The target is a DUF5655 domain-containing protein from Fournierella, and the sequence here may be a single domain of it. The site was a face of beta strands bordered by loops, and the binder was a nanobody. Every structure and binding outcome below came from computation, and none was measured.

Target sequence: MPRKEAGTMNGDALCFFDGKPEELALYEALEARIFSEIENVRLKVSKSQISFYSRRLFACVSFLRARRKAELPAHYIVLTLGLDRPLDTPRAAVVTEPYPNRWTHHFVLSRKEEIDDELMGWVKQAAVFAAVK

Starting nanobody: QVQLQESGGGLVQAGGSLRLSCAASGTTLSDSEFGWYRQAPGKEREFVATIEFEEFTYYADSVKGRFTISRDNAKNTVYLQMNSLKPEDTAVYYCAVTLLREGGTRYWGQGTQVTVSS

In silico complex, binder last:
């Protein structure tokens, strides 16, 4: 899967979201905010995720089942972020600590309004955290 | 219901290699985070490697460059390839799975002994 710069991955994204127009609309809104607000962003589309890099991998988007099926919206994407602390927010569907001082957060997004300044603040923190590793 | 079975441990000379396997049942790898941890006698269990999805792999500094975590979704199995083994790698190695749809509940295997002779 080739790595792409801002605004150049439409064909790969279309394949990733084939048959998923609502999820694509969510993703496009999120992608636009990430490229607008994080410097030197590149992305890579793979089989199960879209990965965002600055110097290092800081976020990914997937269809991960981060809740039980009955608790998931009909149409969603999951934003996954690594941070140096666990967030105290109900917006994170699940938070794990795979090793000390790394807290992986999975956010289930189903409405464009959820891609807000608070979420983007966490994305920016994840980009900073990834850069110092 | 979730069960993990490690295998592939044993006695090996320093500089040698081993490949550990962790077979999972009661879950699928695509919905889970996996990791390898180890515990030497008299020490706390410590992180070795994790794999989140296809590309989020992380390693303890002590094993970086020598160990590789990987997964085979068709076999529902996670692996730890351990190269250039050192006596300080001697420990019981555990795999763990974190079920994200259960709020991050972690399940542990029984462990497999790795002994590296000098």
């Amino acid at each position: 899967m080739p790595r792409k710069e801002a605004g150049t991955m439409n064909g790969d994204a279309l394949c990733f979201f084939d048959g998923k127009p609502e999820e694509l609309a969510l993703y496009e809104a999120l992608e636009a905010r990430i490229f607008s607000e994080i410097e030197n962003v590149r992305l890579k589309v793979s089989k199960s995720q879209i990965s965002f890099y600055s110097r290092r991998l800081f976020a990914c988007v997937s269809f991960l089942r981060a809740r039980r099926k009955a608790e998931l919206p009909a149409h969603y994407i999951v934003l996954t972020l690594g941070l140096d602390r666990p967030l105290d927010t109900p917006r994170a569907a699940v938070v794990t600590e795979p090793y000390p001082n790394r807290w992986t957060h999975h956010f289930v997004l189903s409405r464009k309004e959820e891609i807000d300044d608070e979420l983007m603040g966490w994305v920016k923190q994840a980009a900073v955290f990834a850069a110092v590793k | 219901q979730v069960q993990l079975q490690e295998s592939g441990g044993g006695l090996v000379q320093a500089g040698g290699s081993l490949r550990l396997s962790c077979a999972a049942s009661g879950t699928t790898l695509s919905d889970s985070e996996f990791g390898w941890y180890r515990q030497a006698p008299g020490k706390e269990r410590e992180f070795v490697a994790t794999i989140e999805f296809e590309e989020f792999t992380y390693y303890a500094d002590s094993v970086k460059g020598r160990f590789t975590i990987s997964r085979d979704n068709a076999k529902n199995t996670v692996y730890l390839q351990m190269n250039s083994l050192k006596p300080e790698d001697t420990a019981v190695y555990y795999c763990a799975v974190t079920l994200l749809r259960e709020g991050g509940t972690r399940y542990w295997g029984q462990g497999t002994q790795v002994t590296v002779s000098s």

Numbering is sequential along each chain and follows no antibody scheme. At the start, the nanobody's CDR2 lay across the strands, with F53 against target C60, L64 and T80, and salt bridges from E52 to target R102 and from E55 to target K44. Framework Y37 and F47 met the target loop carrying P98 and Y99. Each design edited the reference, meaning the best nanobody up to that point.

## Design 1: T105->P

The T105->P variant probably bound much less strongly than the reference. T105, in CDR3, had no consistent target contact, yet the variant could not be placed reliably. Proline restricts the backbone and removes its NH, so it may have distorted the loop beside binder R106, which hydrogen-bonded to the backbone of target E97.

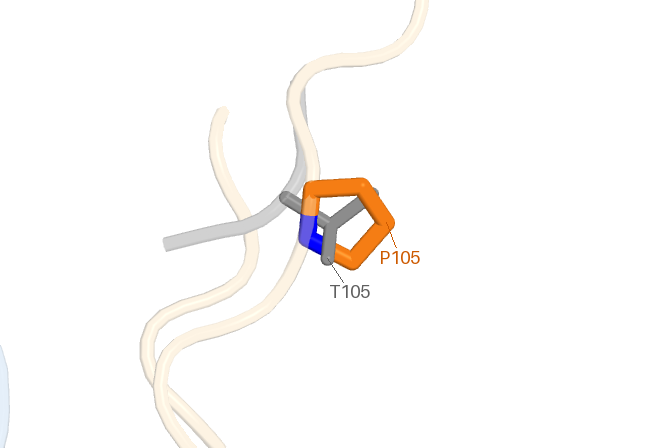
T105->P is overlaid on the earlier pose, with the old side chain gray, the new one orange, and no target residue (blue in the close-ups) near enough to draw. Throughout, dashed lines are the polar contacts of just the one model drawn; a bond that most other predictions lack is treated as absent in the text.

## Design 2: G103->L/G104->N

G103->L/G104->N was likely very detrimental to binding. Both CDR3 glycines had grazed target V94, and G104 also grazed target T96. No dependable pose emerged afterwards. The added side chains may have crowded the strand or reshaped the loop, but their effects could not be separated.

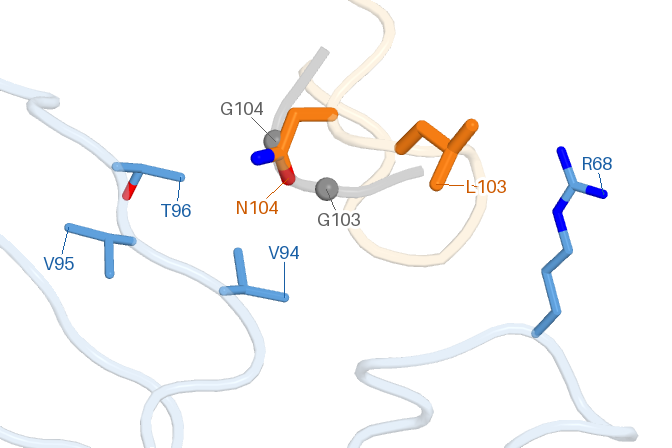
G103->L/G104->N is shown with target R68, V94, V95 and T96.

## Design 3: E33->F/Y58->R

The predicted outcome for E33->F/Y58->R was a loss. E33, in CDR1, had hydrogen-bonded to target T96 and H106, whereas phenylalanine only rested against H106. Y58, in CDR2, had lain against target Y99 and R102, hydrogen-bonding to the latter, whereas arginine put a second positive charge near R102. Either the lost bonds or the repulsion could have been responsible.

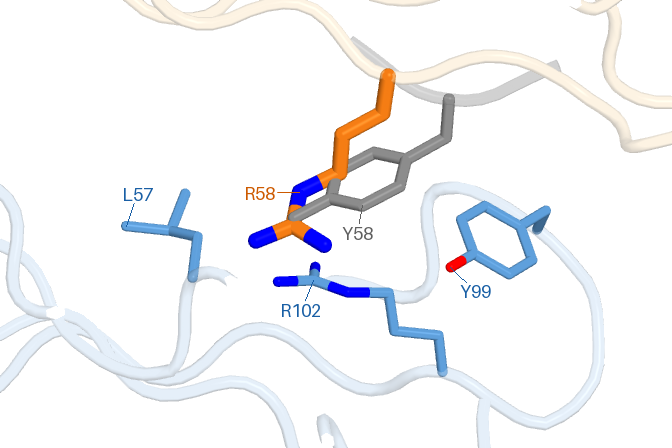
Y58->R is shown with target L57, Y99 and R102.

## Design 4: E33->I/Y58->R

With E33->I/Y58->R, predicted affinity fell sharply. No reliable pose was found. Like phenylalanine, isoleucine could not supply the hydrogen bonds of binder E33, and the arginine was unchanged from the previous design. The contacts did not explain why this pair fared worse.

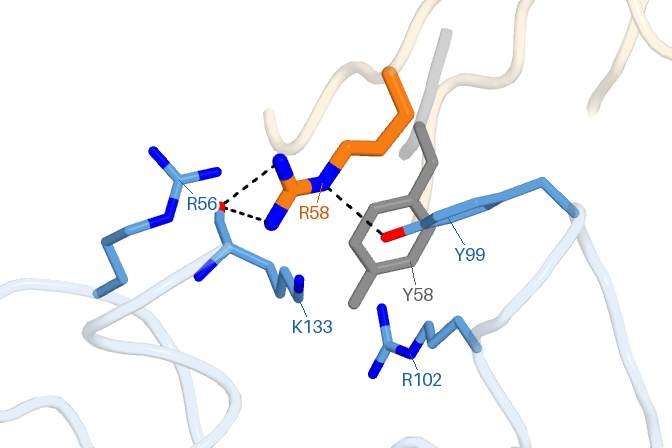
Y58->R is shown with target R56, Y99, R102 and K133.

## Design 5: S30->D

The S30->D variant probably bound about as strongly as the reference, and was not kept. S30, in CDR1, had no lasting target contact, and aspartate only brushed target L64. The position appeared too peripheral for the new charge to matter.

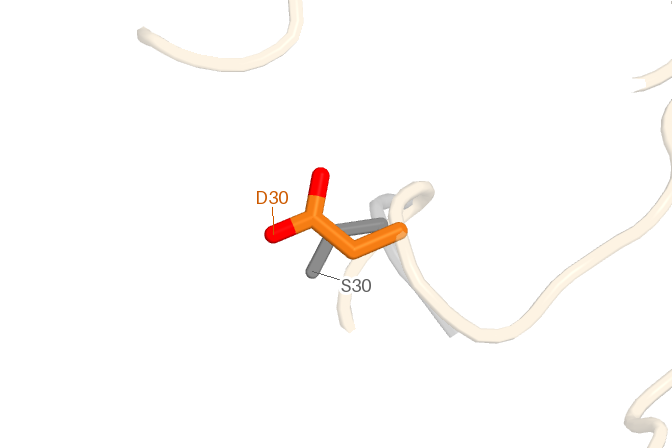
S30->D is shown with no target residue near enough to draw.

## Design 6: L100->E

L100->E was likely detrimental to binding. At this CDR3 position, glutamate still lay against target L64 and H106, as leucine had, but it brought a charge into a largely nonpolar patch, where shedding water was presumably costly. Binder E33 also lost its hydrogen bond to target H106, and binder F53 lost contact with target L64.

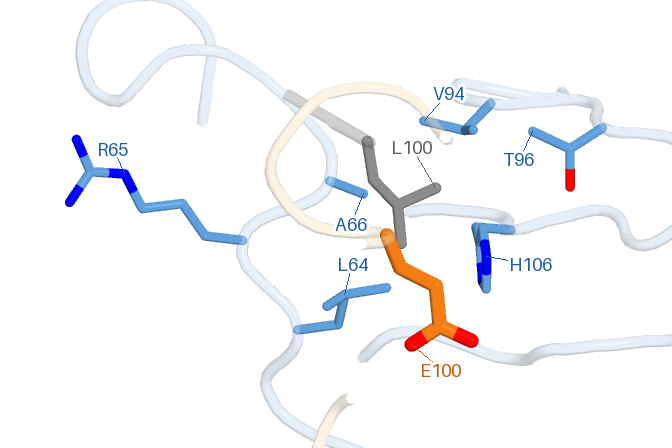
L100->E is shown with target L64, R65, A66, V94, T96 and H106.

## Design 7: Y58->T/L100->I

The computed outcome for Y58->T/L100->I was a gain, and this design became the reference. Isoleucine kept the contacts with target L64 and H106 and added A66 and V94, suggesting that its branching fitted the patch better. Threonine stayed against target Y99 but gave up R102, which binder F56 now touched. This design alone could not divide the credit.

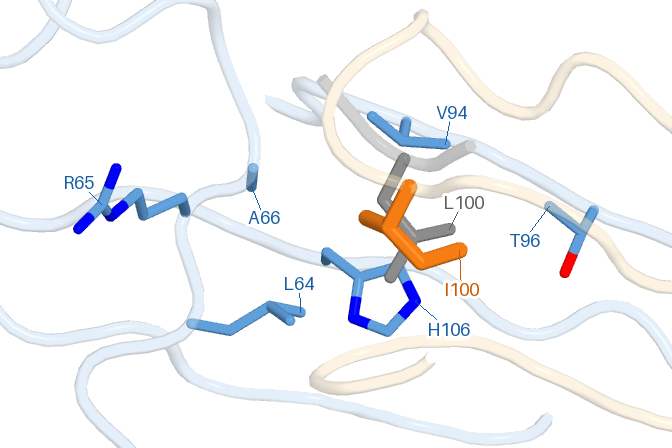
L100->I is shown with target L64, R65, A66, V94, T96 and H106.

## Design 8: F56->N/G103->P

F56->N/G103->P cost a great deal of predicted affinity. F56, in CDR2, had rested against target L57 and R102, and G103 had grazed target V94. The variant's position on the target was uncertain. Asparagine offered less nonpolar surface and proline would have stiffened CDR3, so either might have been at fault.

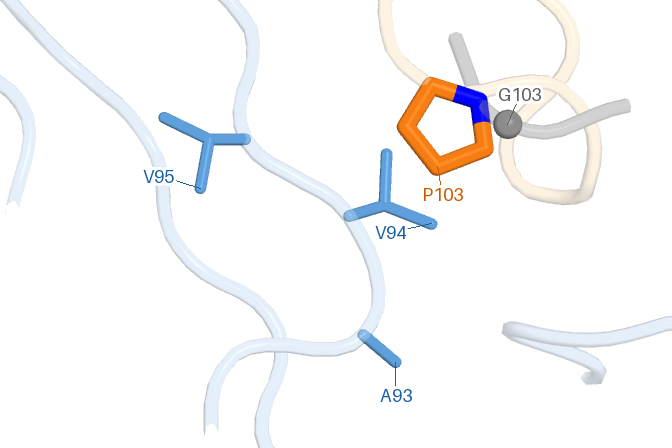
G103->P is overlaid on the earlier pose, with target A93, V94 and V95.

## Design 9: E33->L/F56->R

The E33->L/F56->R variant probably bound far less strongly. Leucine touched target P98 but lost the glutamate's hydrogen bond to target T96. Arginine kept contact with target L57 but, as in Design 3, brought positive charge close to target R102. Binder F53 also moved from target C60 and T80 toward S62 and L64, suggesting that the pair had unsettled CDR2.

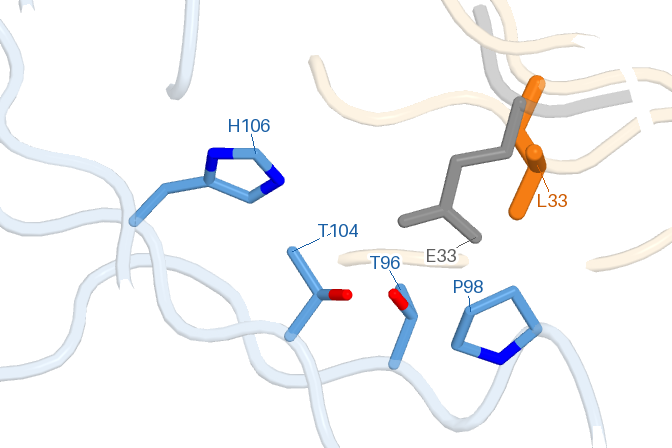
E33->L is shown with target T96, P98, T104 and H106.

## Design 10: F56->I/R101->D

F56->I/R101->D was likely very harmful to binding. R101, in CDR3, had lain against target R65 despite their like charges, so aspartate might have seemed a natural partner. However, no trustworthy pose was obtained. Losing that contact or the aromatic ring at binder position 56 could have mattered, and the charge reversal was never tested alone.

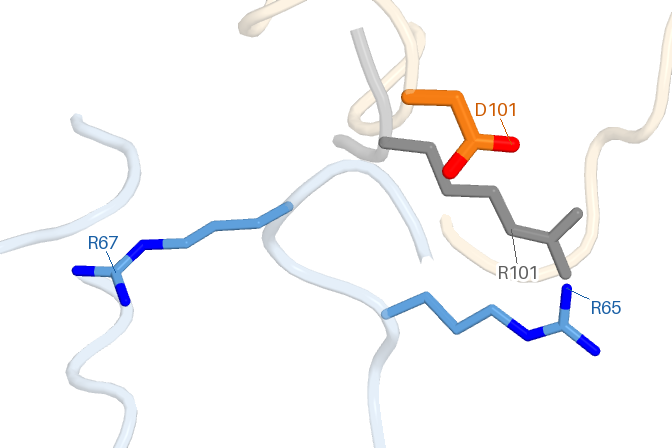
R101->D is overlaid on the earlier pose, with target R65 and R67.

## Design 11: T50->P

The predicted result for T50->P was a loss. T50, at the start of CDR2, had touched target P98, and proline touched both P98 and Y99. The contacts therefore did not account for the result. Proline may have strained the nanobody's own strand.

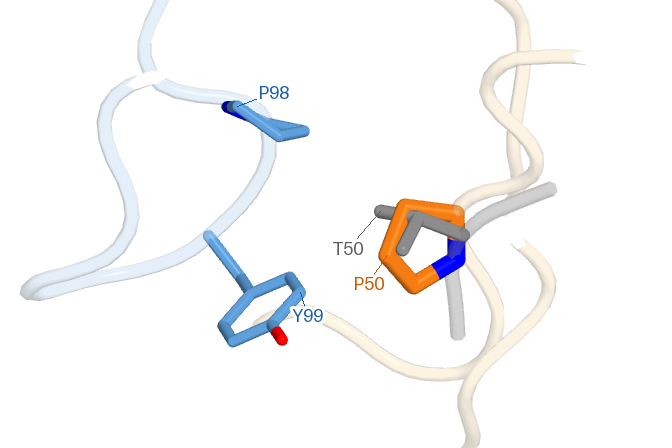
T50->P is shown with target P98 and Y99.

## Design 12: I100->L

As a result of I100->L, predicted affinity was lost. Leucine still reached target L64, V94 and H106, but not A66. This reversal isolated one edit from Design 7 and showed that isoleucine contributed in the model. Because the two residues are isomers, shape was the likely reason.

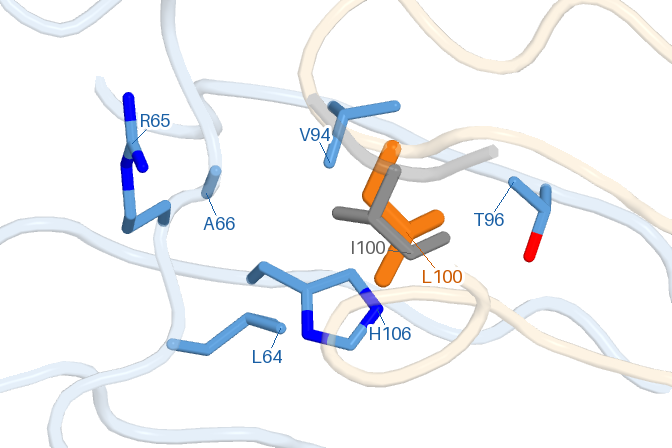
I100->L is shown with target L64, R65, A66, V94, T96 and H106.

## Design 13: E52->G/E54->G

The E52->G/E54->G variant probably bound much more weakly. Position 52 lost its salt bridge to target R102 and its hydrogen bond to target T104. Position 54 lost hydrogen bonds to target S46 and S48, keeping only its backbone bond to target Q49. The pair removed polar anchors on both sides of binder F53 and may also have loosened CDR2.

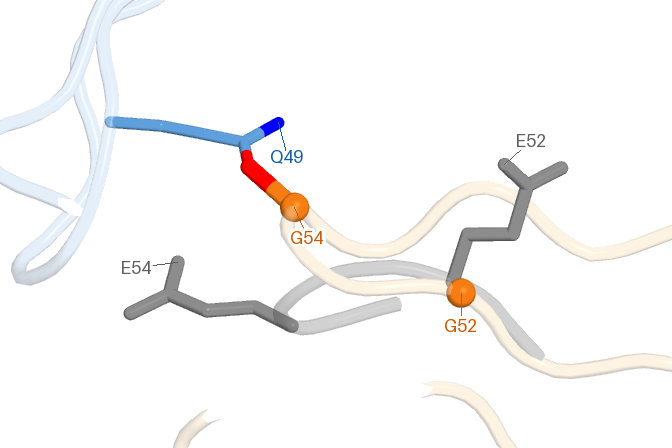
E52->G/E54->G is shown with target Q49, the old binder overlaid on the new pose.

## Design 14: S30->D/F56->W

S30->D/F56->W was likely beneficial for binding, and both edits entered the reference. Tryptophan kept the contacts with target L57 and R102 and extended over target F58, A59, C60, T80 and L81. Its larger ring apparently covered strand surface that phenylalanine had left open. D30 made no persistent contact and had been neutral alone in Design 5, so tryptophan was the more plausible cause.

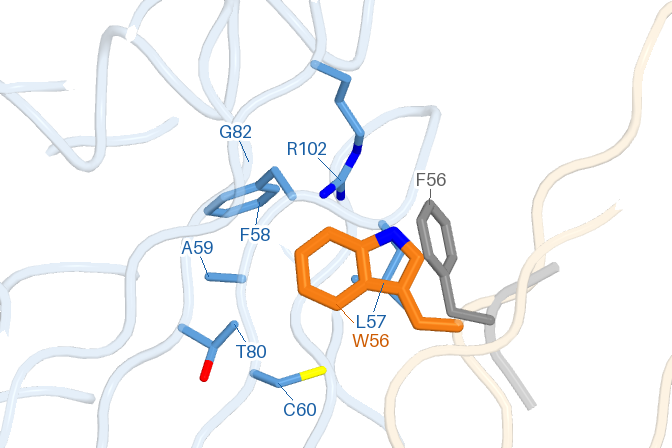
F56->W is shown with target L57, F58, A59, C60, T80, G82 and R102.

## Design 15: T58->G/G103->T

The computed outcome for T58->G/G103->T was a wash, and the reference stayed. Binder position 58 retained only a glancing contact with target Y99, while T103 grazed target V94 as glycine had. Unless the effects cancelled, neither side chain mattered much, and glycine was not essential at binder position 103.

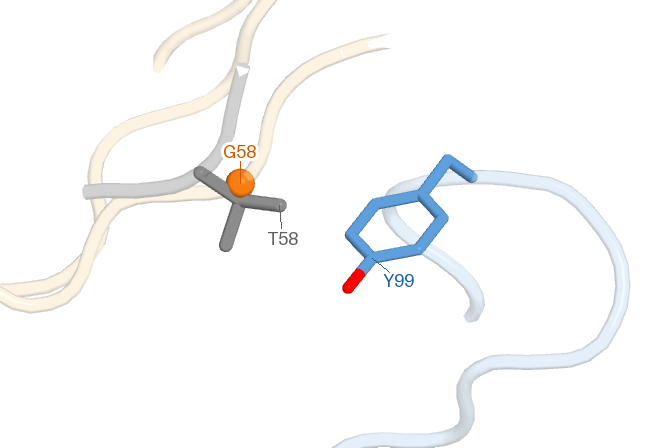
T58->G is shown with target Y99.

## Design 16: F53->L

With F53->L, predicted affinity was gained, and the edit was kept. Leucine held on to target C60, L64 and T80 while giving up Q49, S62 and H106. Binder E55 gained a backbone hydrogen bond to target Q49. The smaller side chain may have let CDR2 settle better beside binder W56, although the contacts did not establish this.

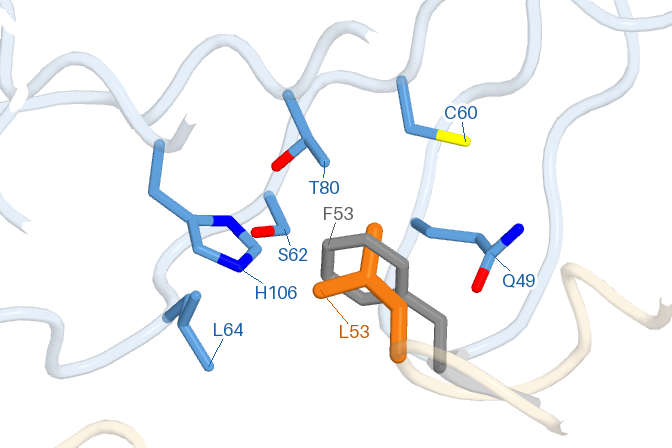
F53->L is shown with target Q49, C60, S62, L64, T80 and H106.

## The resulting nanobody

Design 16 was the best overall, carrying S30->D/F53->L/F56->W/Y58->T/L100->I. It was predicted to bind far better than the starting nanobody, and its interface was modelled with confidence.

Final nanobody: QVQLQESGGGLVQAGGSLRLSCAASGTTLDDSEFGWYRQAPGKEREFVATIELEEWTTYADSVKGRFTISRDNAKNTVYLQMNSLKPEDTAVYYCAVTLIREGGTRYWGQGTQVTVSS

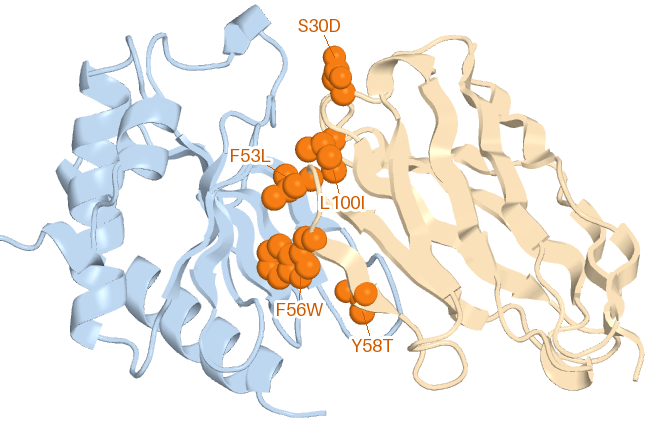
The final complex is shown with the target pale blue, the binder pale orange, and side chains that differ from the start as orange spheres.

The predictions favored well-fitted nonpolar side chains at three binder positions: tryptophan at 56 across target L57 to C60 and T80, leucine at 53 against target C60, L64 and T80, and isoleucine at 100 among target L64, A66, V94 and H106.

Around these, they favored keeping the binder's glutamates, although these were only ever changed in paired edits. E33 bonded to target T96, E52 to target R102 and T104, E54 to target S48 and its loop, and E55 to target K44. Binder Y37, F47 and T50 held the target's P98 and Y99, and binder R106 bonded to the backbone of target E97. Binder positions 30, 58 and 103 appeared to tolerate some small side chains.

The predictions disfavored proline at binder positions 50 and 105 and glutamate at 100. Less directly, because the evidence came from paired edits, they argued against arginine near target R102, nonpolar residues at binder position 33, smaller side chains at 56, and enlarging both CDR3 glycines at once.